# Designing a minibinder for an archaeal AsnC-family protein

The target is a putative AsnC-family transcriptional regulator from *Candidatus* Nitrososphaera gargensis, possibly just one domain of it.

Target sequence: MVFVEREKISMTQALIFVNCDTNNQETIRDHVSQIKGVLEVHMTTGIYDLILKAETESEEKLREDVIRQIRKIGGIRSTTTMIVFKPDAAVPAAGDALVV

Starting 94-residue minibinder: GVAALARAFEVSYRVEGDLDVLRIRLGETEVLIRRTRHDDDRRRLYADVALAVKIAARAEGVELSRREFRELADRIFERALRARRRARARAARQ

Folding the sequences together gives this model.
Amino acid sequence: MVFVEREKISMTQALIFVNCDTNNQETIRDHVSQIKGVLEVHMTTGIYDLILKAETESEEKLREDVIRQIRKIGGIRSTTTMIVFKPDAAVPAAGDALVV
Amino acid sequence: GVAALARAFEVSYRVEGDLDVLRIRLGETEVLIRRTRHDDDRRRLYADVALAVKIAARAEGVELSRREFRELADRIFERALRARRRARARAARQ
């Protein structure tokens, strides 16, 4: 409700990069795809194993509804979360994050 | 040029509990990156920095060639590396 009192309501968007233990990628991909707030999940090769795009009502909801759920999954070696702050900016699609 | 654009970026790195926090800002755009503390892989740090730089530049309407982008990312990465070393050294002493 505090969010409603601002000039406008904006969603929190984030990219989440995941490295997994060997042989767990597909199971983890399937699990994270069910998390409320996760809009995209991509399995990749290279530096990261999975790239997720998430959108939640707030940074607090991102932590509670997405990050905490990911942290409960066994077989994750590391996560990196990127949150972009700008009034009119959008976080790029997860697929765009793979372009080097 | 790219040197001036690099100077317009703000870069900071800090330790928060079990996480590292890298902050990259250009103009009104800020990218906050929370990373697993024990991940010392320089390739991952570079990838994170390069993507954050790309996001911030695009959001601020800055047009860059691939060559200019790579030079910018390299410069910001070197600053992020130094900031990481300082932040981790401070945390280790405490």

The site centers on a target strand running from Arg77 to Phe85, flanked by helices and loops. The binder lays its third strand alongside it and rests its second helix on the neighboring surface. All structures and binding effects here are computed and would need confirming in the lab. Mutations always refer to the binder.

## The second helix and the paired strand

What does Asp39Leu+Arg44Leu do to predicted affinity? It rises. Neither Asp39 nor Leu39, in a loop, holds the target steadily. On the helix, Arg44 lay against the target's Ile47 and Tyr48; Leu44 keeps Ile47, while the binder's Ala47 now meets both. Shedding a long, charged side chain may let the helix settle. This becomes the working design.

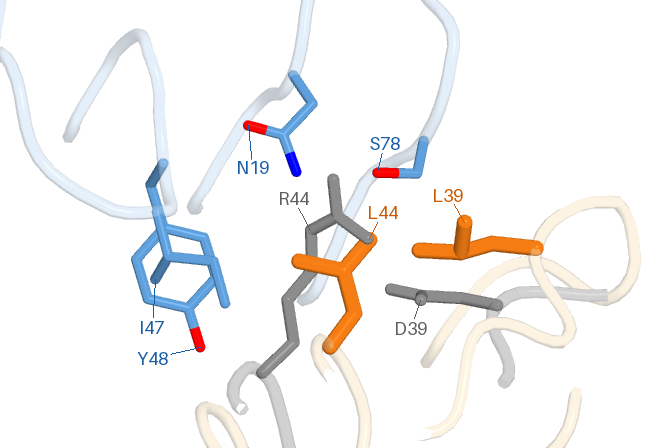
Arg44Leu and Asp39Leu near the target's Asn19, Ile47, Tyr48 and Ser78, with old side chains gray, new ones orange and target residues blue. Dashes in these pictures mark polar contacts in a single prediction; the discussion ignores those that don't recur across predictions.

Is Arg34Leu expected to increase affinity? Yes, an increase is expected. This strand arginine formed a salt bridge with the target's Glu59 but sat close to its positive Arg63. Leucine keeps the backbone hydrogen bond to Thr81 and nestles against Thr81 and Arg63, which gains a salt bridge to the binder's Glu16. Less repulsion and better packing apparently outweigh the lost bridge, and Leu34 is kept.

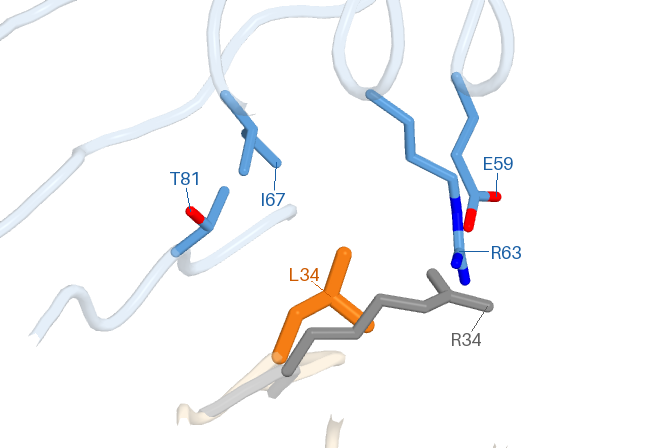
Arg34Leu among the target's Glu59, Arg63, Ile67 and Thr81.

Could Glu28Met+Leu39Tyr improve binding? No, predicted affinity drops. Glu28 rested on the target's Pro87 and Leu39 by now on Arg77 and Ser78, whereas both replacement loop residues only graze the surface. The binder's Asp48 also loses its hydrogen bond to Thr80.

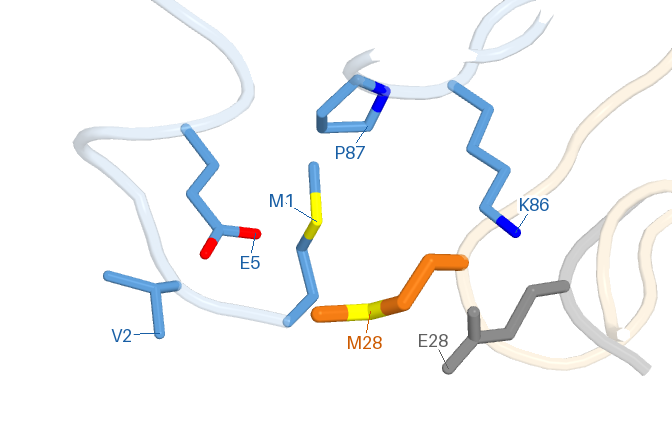
Glu28Met near the target's Lys86 and Pro87.

Would Leu44Phe+Asp48Tyr outperform the working design? No, it is predicted to underperform badly. The binder's Asp48 hydrogen-bonded to the target's Tyr48 and Thr80. Tyrosine reaches Phe17 but gives up those bonds, Phe44 retains only Ile47, and the binder shifts. Two aromatic rings may be too much for this helix face.

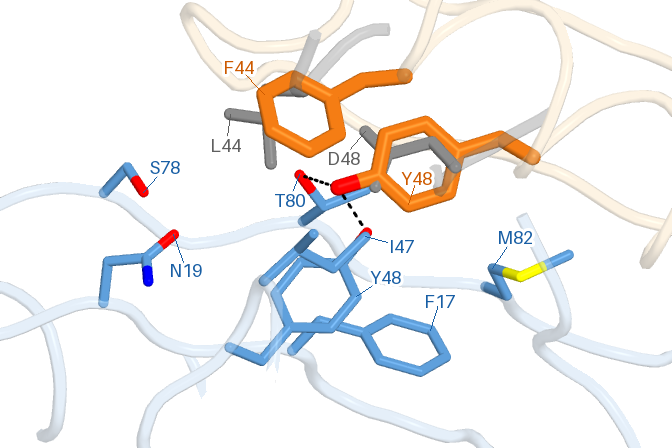
Asp48Tyr and Leu44Phe by the target's Phe17, Ile47, Tyr48 and Thr80.

Would switching to Thr29Gln+Ala52Trp improve our hit? No, the model sees a large setback. Strand position 29 stays peripheral. On the helix, Ala52 only brushed the target's Met82; tryptophan reaches Val84, but the binder's Ile55 loses Val84, and its Ala59 and Glu60 lose Lys86. The bulky ring plausibly props the helix away.

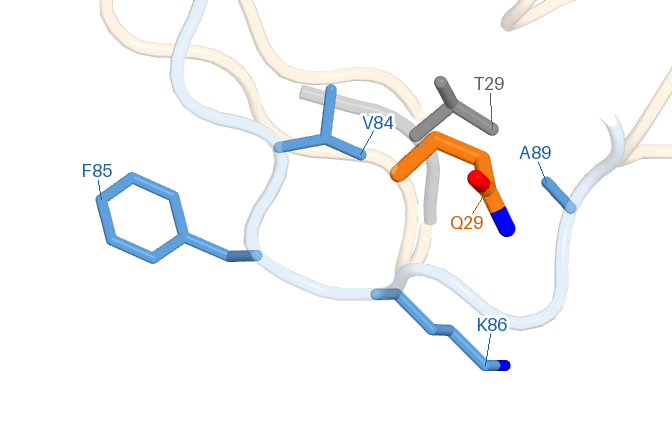
Thr29Gln beside the target's Val84, Phe85 and Lys86.

How does Ile33Leu+Thr36Ser affect predicted affinity? It increases. Strand residue Leu33 keeps isoleucine's contact with the target's Met82 and adds Thr80. Just past the strand, Ser36 preserves the hydrogen bonds to Thr79 and lets go of Arg71, which the binder's Leu19 now meets. The fit seems snugger, though neither mutation can be credited alone. Both carry forward.

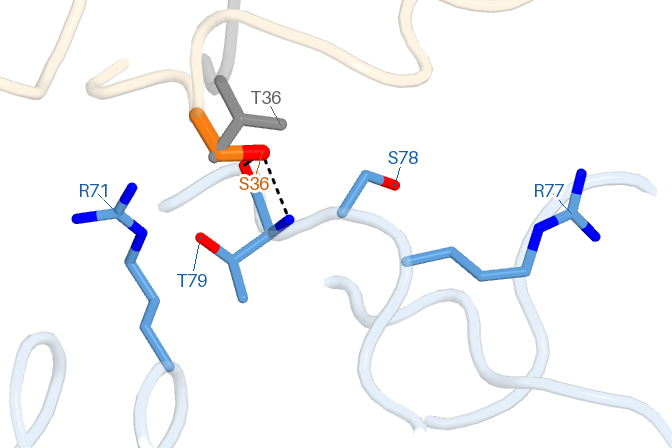
Thr36Ser near the target's Arg71, Ser78 and Thr79.

## The helix tip and the flanking arginines

Should we expect higher affinity from Ile55Met+Glu60Arg? No, a steep decrease is expected, and the model cannot place the binder reliably. Ile55 sat among the target's Met82, Val84 and Pro92, and Glu60 paired with Lys86. Arginine would put like charges together, while flexible methionine may fill the hydrophobic patch less well.

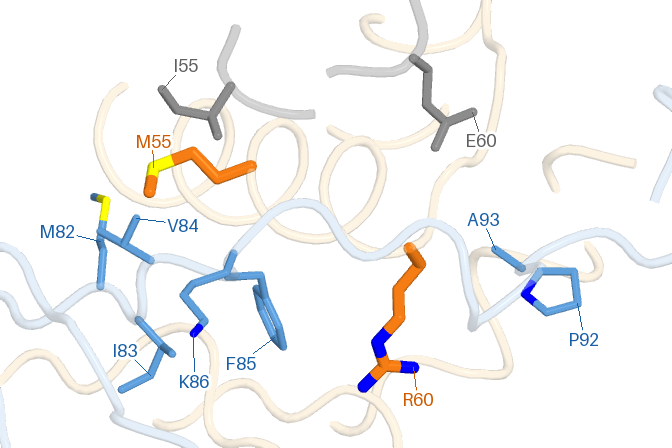
Ile55Met and Glu60Arg with the target's Met82, Val84, Lys86 and Pro92.

Does Glu16Asp+Leu39Glu improve binding? No, predicted affinity holds about steady. On the first strand, the shorter Asp16 still forms the salt bridge to the target's Arg63. Glu39 only skims Arg77, where leucine made contact, at little apparent cost. The working design stays.

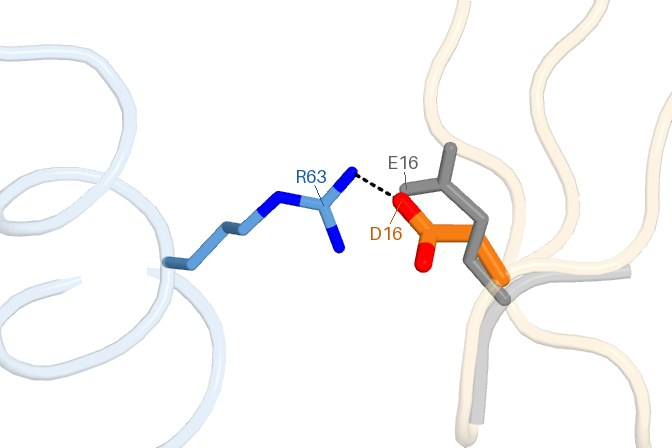
Glu16Asp beside the target's Arg63.

Can Leu19Lys+Leu33Gly beat the working design? No, it is predicted to fall far short, with no dependable binding arrangement. Leu19, on the second strand, leaned on the target's Arg71, which would likely repel lysine. Glycine removes the side chain covering Thr80 and Met82 and tends to destabilize strands.

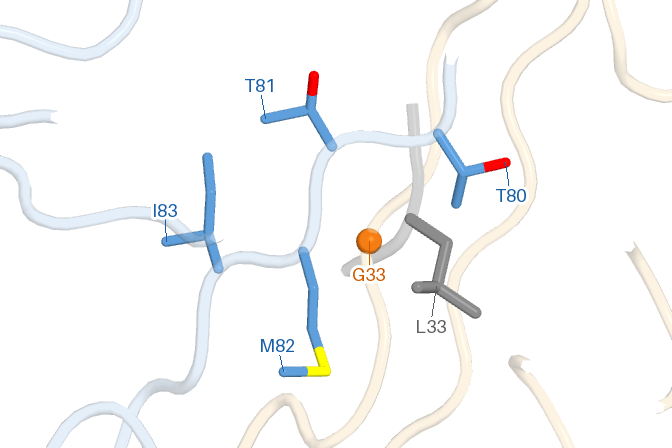
Leu33Gly, overlaid on the earlier design's pose, with the target's Thr80 and Met82.

## Along the third strand

Would Glu30Thr+Leu34Gly be a step up? No, it is a large predicted setback. Both positions keep their backbone hydrogen bonds, but Thr30 loses its side-chain contact with the target's Phe85, and Gly34 has nothing to set against Arg63 and Thr81. The binder's Glu16 salt bridge and Leu19 contact vanish too. Backbone pairing alone seems insufficient.

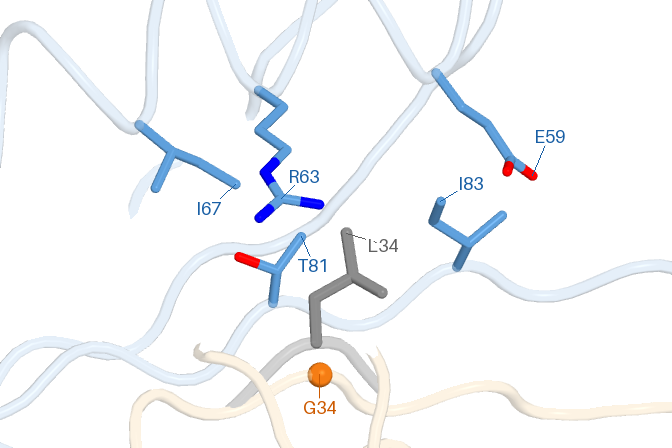
Leu34Gly near the target's Glu59, Arg63 and Thr81.

What is the effect of Glu30Asp+Ala47Glu? Predicted affinity falls sharply, and the complex becomes uncertain. Glu30 lay along the target's Phe85; aspartate is shorter and less suited to strands. On the helix, glutamate puts bulk and charge where alanine touched the target's hydrophobic Ile47. Either could be responsible.

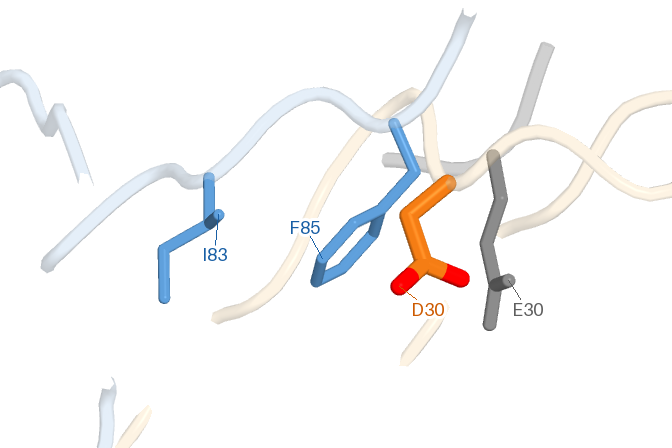
Glu30Asp, overlaid on the earlier design's pose, near the target's Ile83 and Phe85.

Is Glu30Arg likely to raise affinity? No, little change is expected. Arginine reproduces both the backbone bond and the side-chain contact with the target's Phe85, suggesting that reach matters more here than the sign of the charge. Glu30 remains.

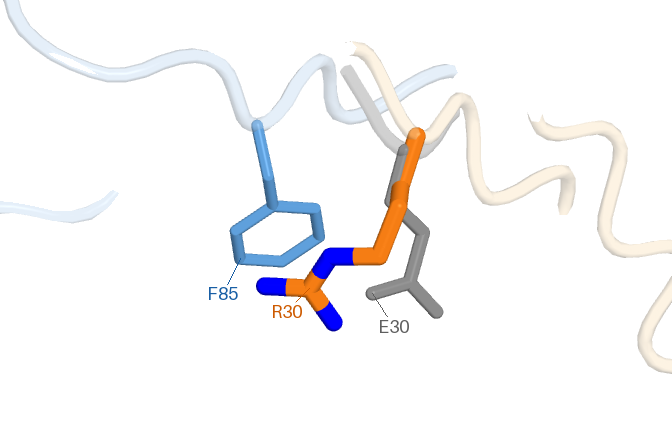
Glu30Arg beside the target's Phe85.

Does Glu30Leu+Leu34Gln strengthen binding? No, modelled affinity drops. Leu30 maintains the contacts with the target's Phe85. Gln34 keeps its backbone bond but loses leucine's packing against Arg63 and Thr81, and the binder's Glu16 salt bridge disappears. That makes position 34 the likelier cause.

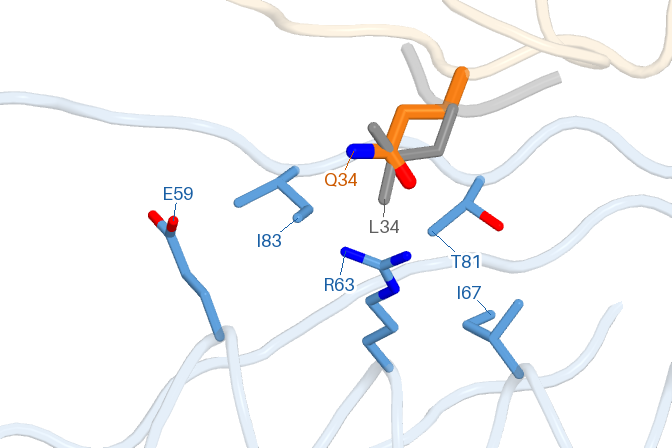
Leu34Gln among the target's Glu59, Arg63 and Thr81.

Would Arg35Leu outdo the working design? No, the two roughly tie in the prediction. Arginine hardly reached the target's Thr79 and Thr80. Leucine settles against Thr80, but the binder's Leu33 loses that contact and its helix loses some packing, so the changes may cancel. Arg35 stays.

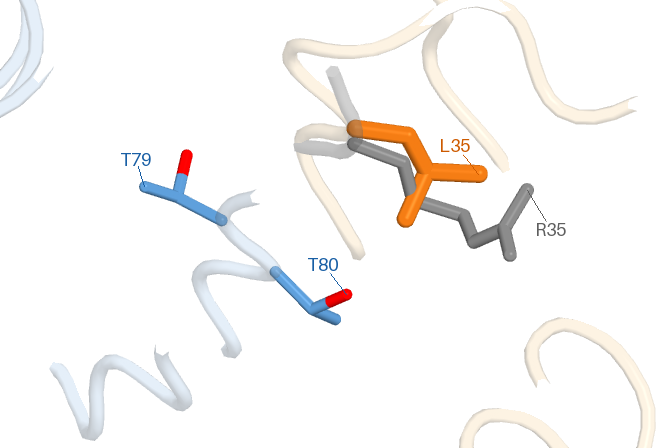
Arg35Leu next to the target's Thr79 and Thr80.

Would we gain by moving to Glu30Asp+Leu44Ile? No, the predicted setback is large, and no trustworthy complex emerges. Leu44 now only skirts the target's Asn19, Ile47 and Ser78, though β-branched isoleucine may suit the helix less. Aspartate again replaces the side chain lying on Phe85, making it a repeat suspect, though never tested alone.

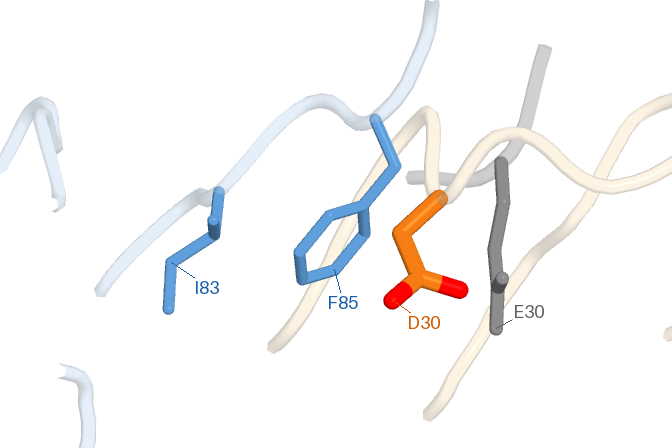
Glu30Asp, superimposed on the earlier design's pose, with the target's Ile83 and Phe85.

## The binder's loops

What does Leu39Asp do to predicted affinity? It has no discernible effect. Restoring the starting aspartate gives up the contact with the target's Arg77, which seems dispensable. This hints that Arg44Leu drove the first candidate's gain, although the design has changed since. Leu39 is retained.

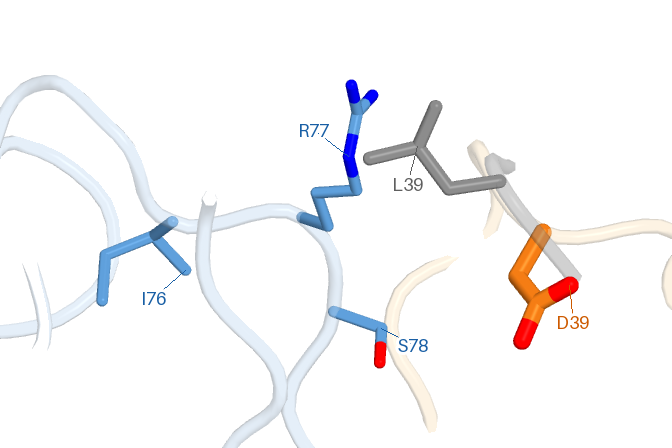
Leu39Asp near the target's Arg77 and Ser78.

Is Asp18Arg+Leu39Phe expected to bind more tightly? No, a large decrease is expected, and the binder's placement becomes unreliable. Asp18 formed a salt bridge with the target's Arg71, which arginine would probably repel. Phenylalanine also adds bulk where leucine met Arg77, so the blame may be shared.

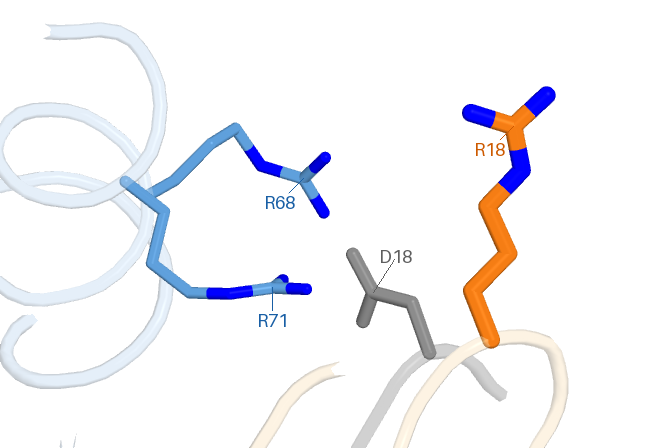
Asp18Arg, overlaid on the earlier design's pose, near the target's Arg68 and Arg71.

## What this target wants

The best design carries Ile33Leu+Arg34Leu+Thr36Ser+Asp39Leu+Arg44Leu. It is predicted to bind far better than the start, with a confidently modelled interface.

Final sequence: GVAALARAFEVSYRVEGDLDVLRIRLGETEVLLLRSRHLDDRRLLYADVALAVKIAARAEGVELSRREFRELADRIFERALRARRRARARAARQ

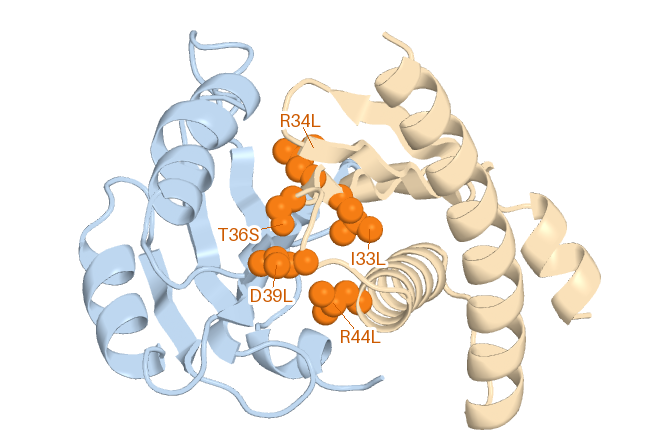
The final complex, with the target pale blue, the binder pale orange and side chains that differ from the start as orange spheres.

The predictions favor a strand whose backbone pairs with the target's Thr79, Thr81, Ile83 and Phe85, reinforced by side-chain packing. That means leucines at binder positions 33 and 34, and a residue at 30 long enough to lie on Phe85, such as glutamate or arginine.

On the helix, they favor leucine at 44, small residues at 47 and 52, and Asp48 for hydrogen bonding, with Leu51 and Ile55 covering the hydrophobic patch around the target's Met82. At the edges, acidic binder residues at 16, 18 and 60 complement the target's Arg63, Arg71 and Lys86. Positions 35 and 39 tolerate some variation.

Arginine at 34 is disfavored. The other warnings come from paired mutations and are less certain: avoid positive charges facing the target's Arg71 or Lys86, glycine in the paired strand, aspartate at 30, glutamine at 34, and aromatic bulk at 39 or along the helix face.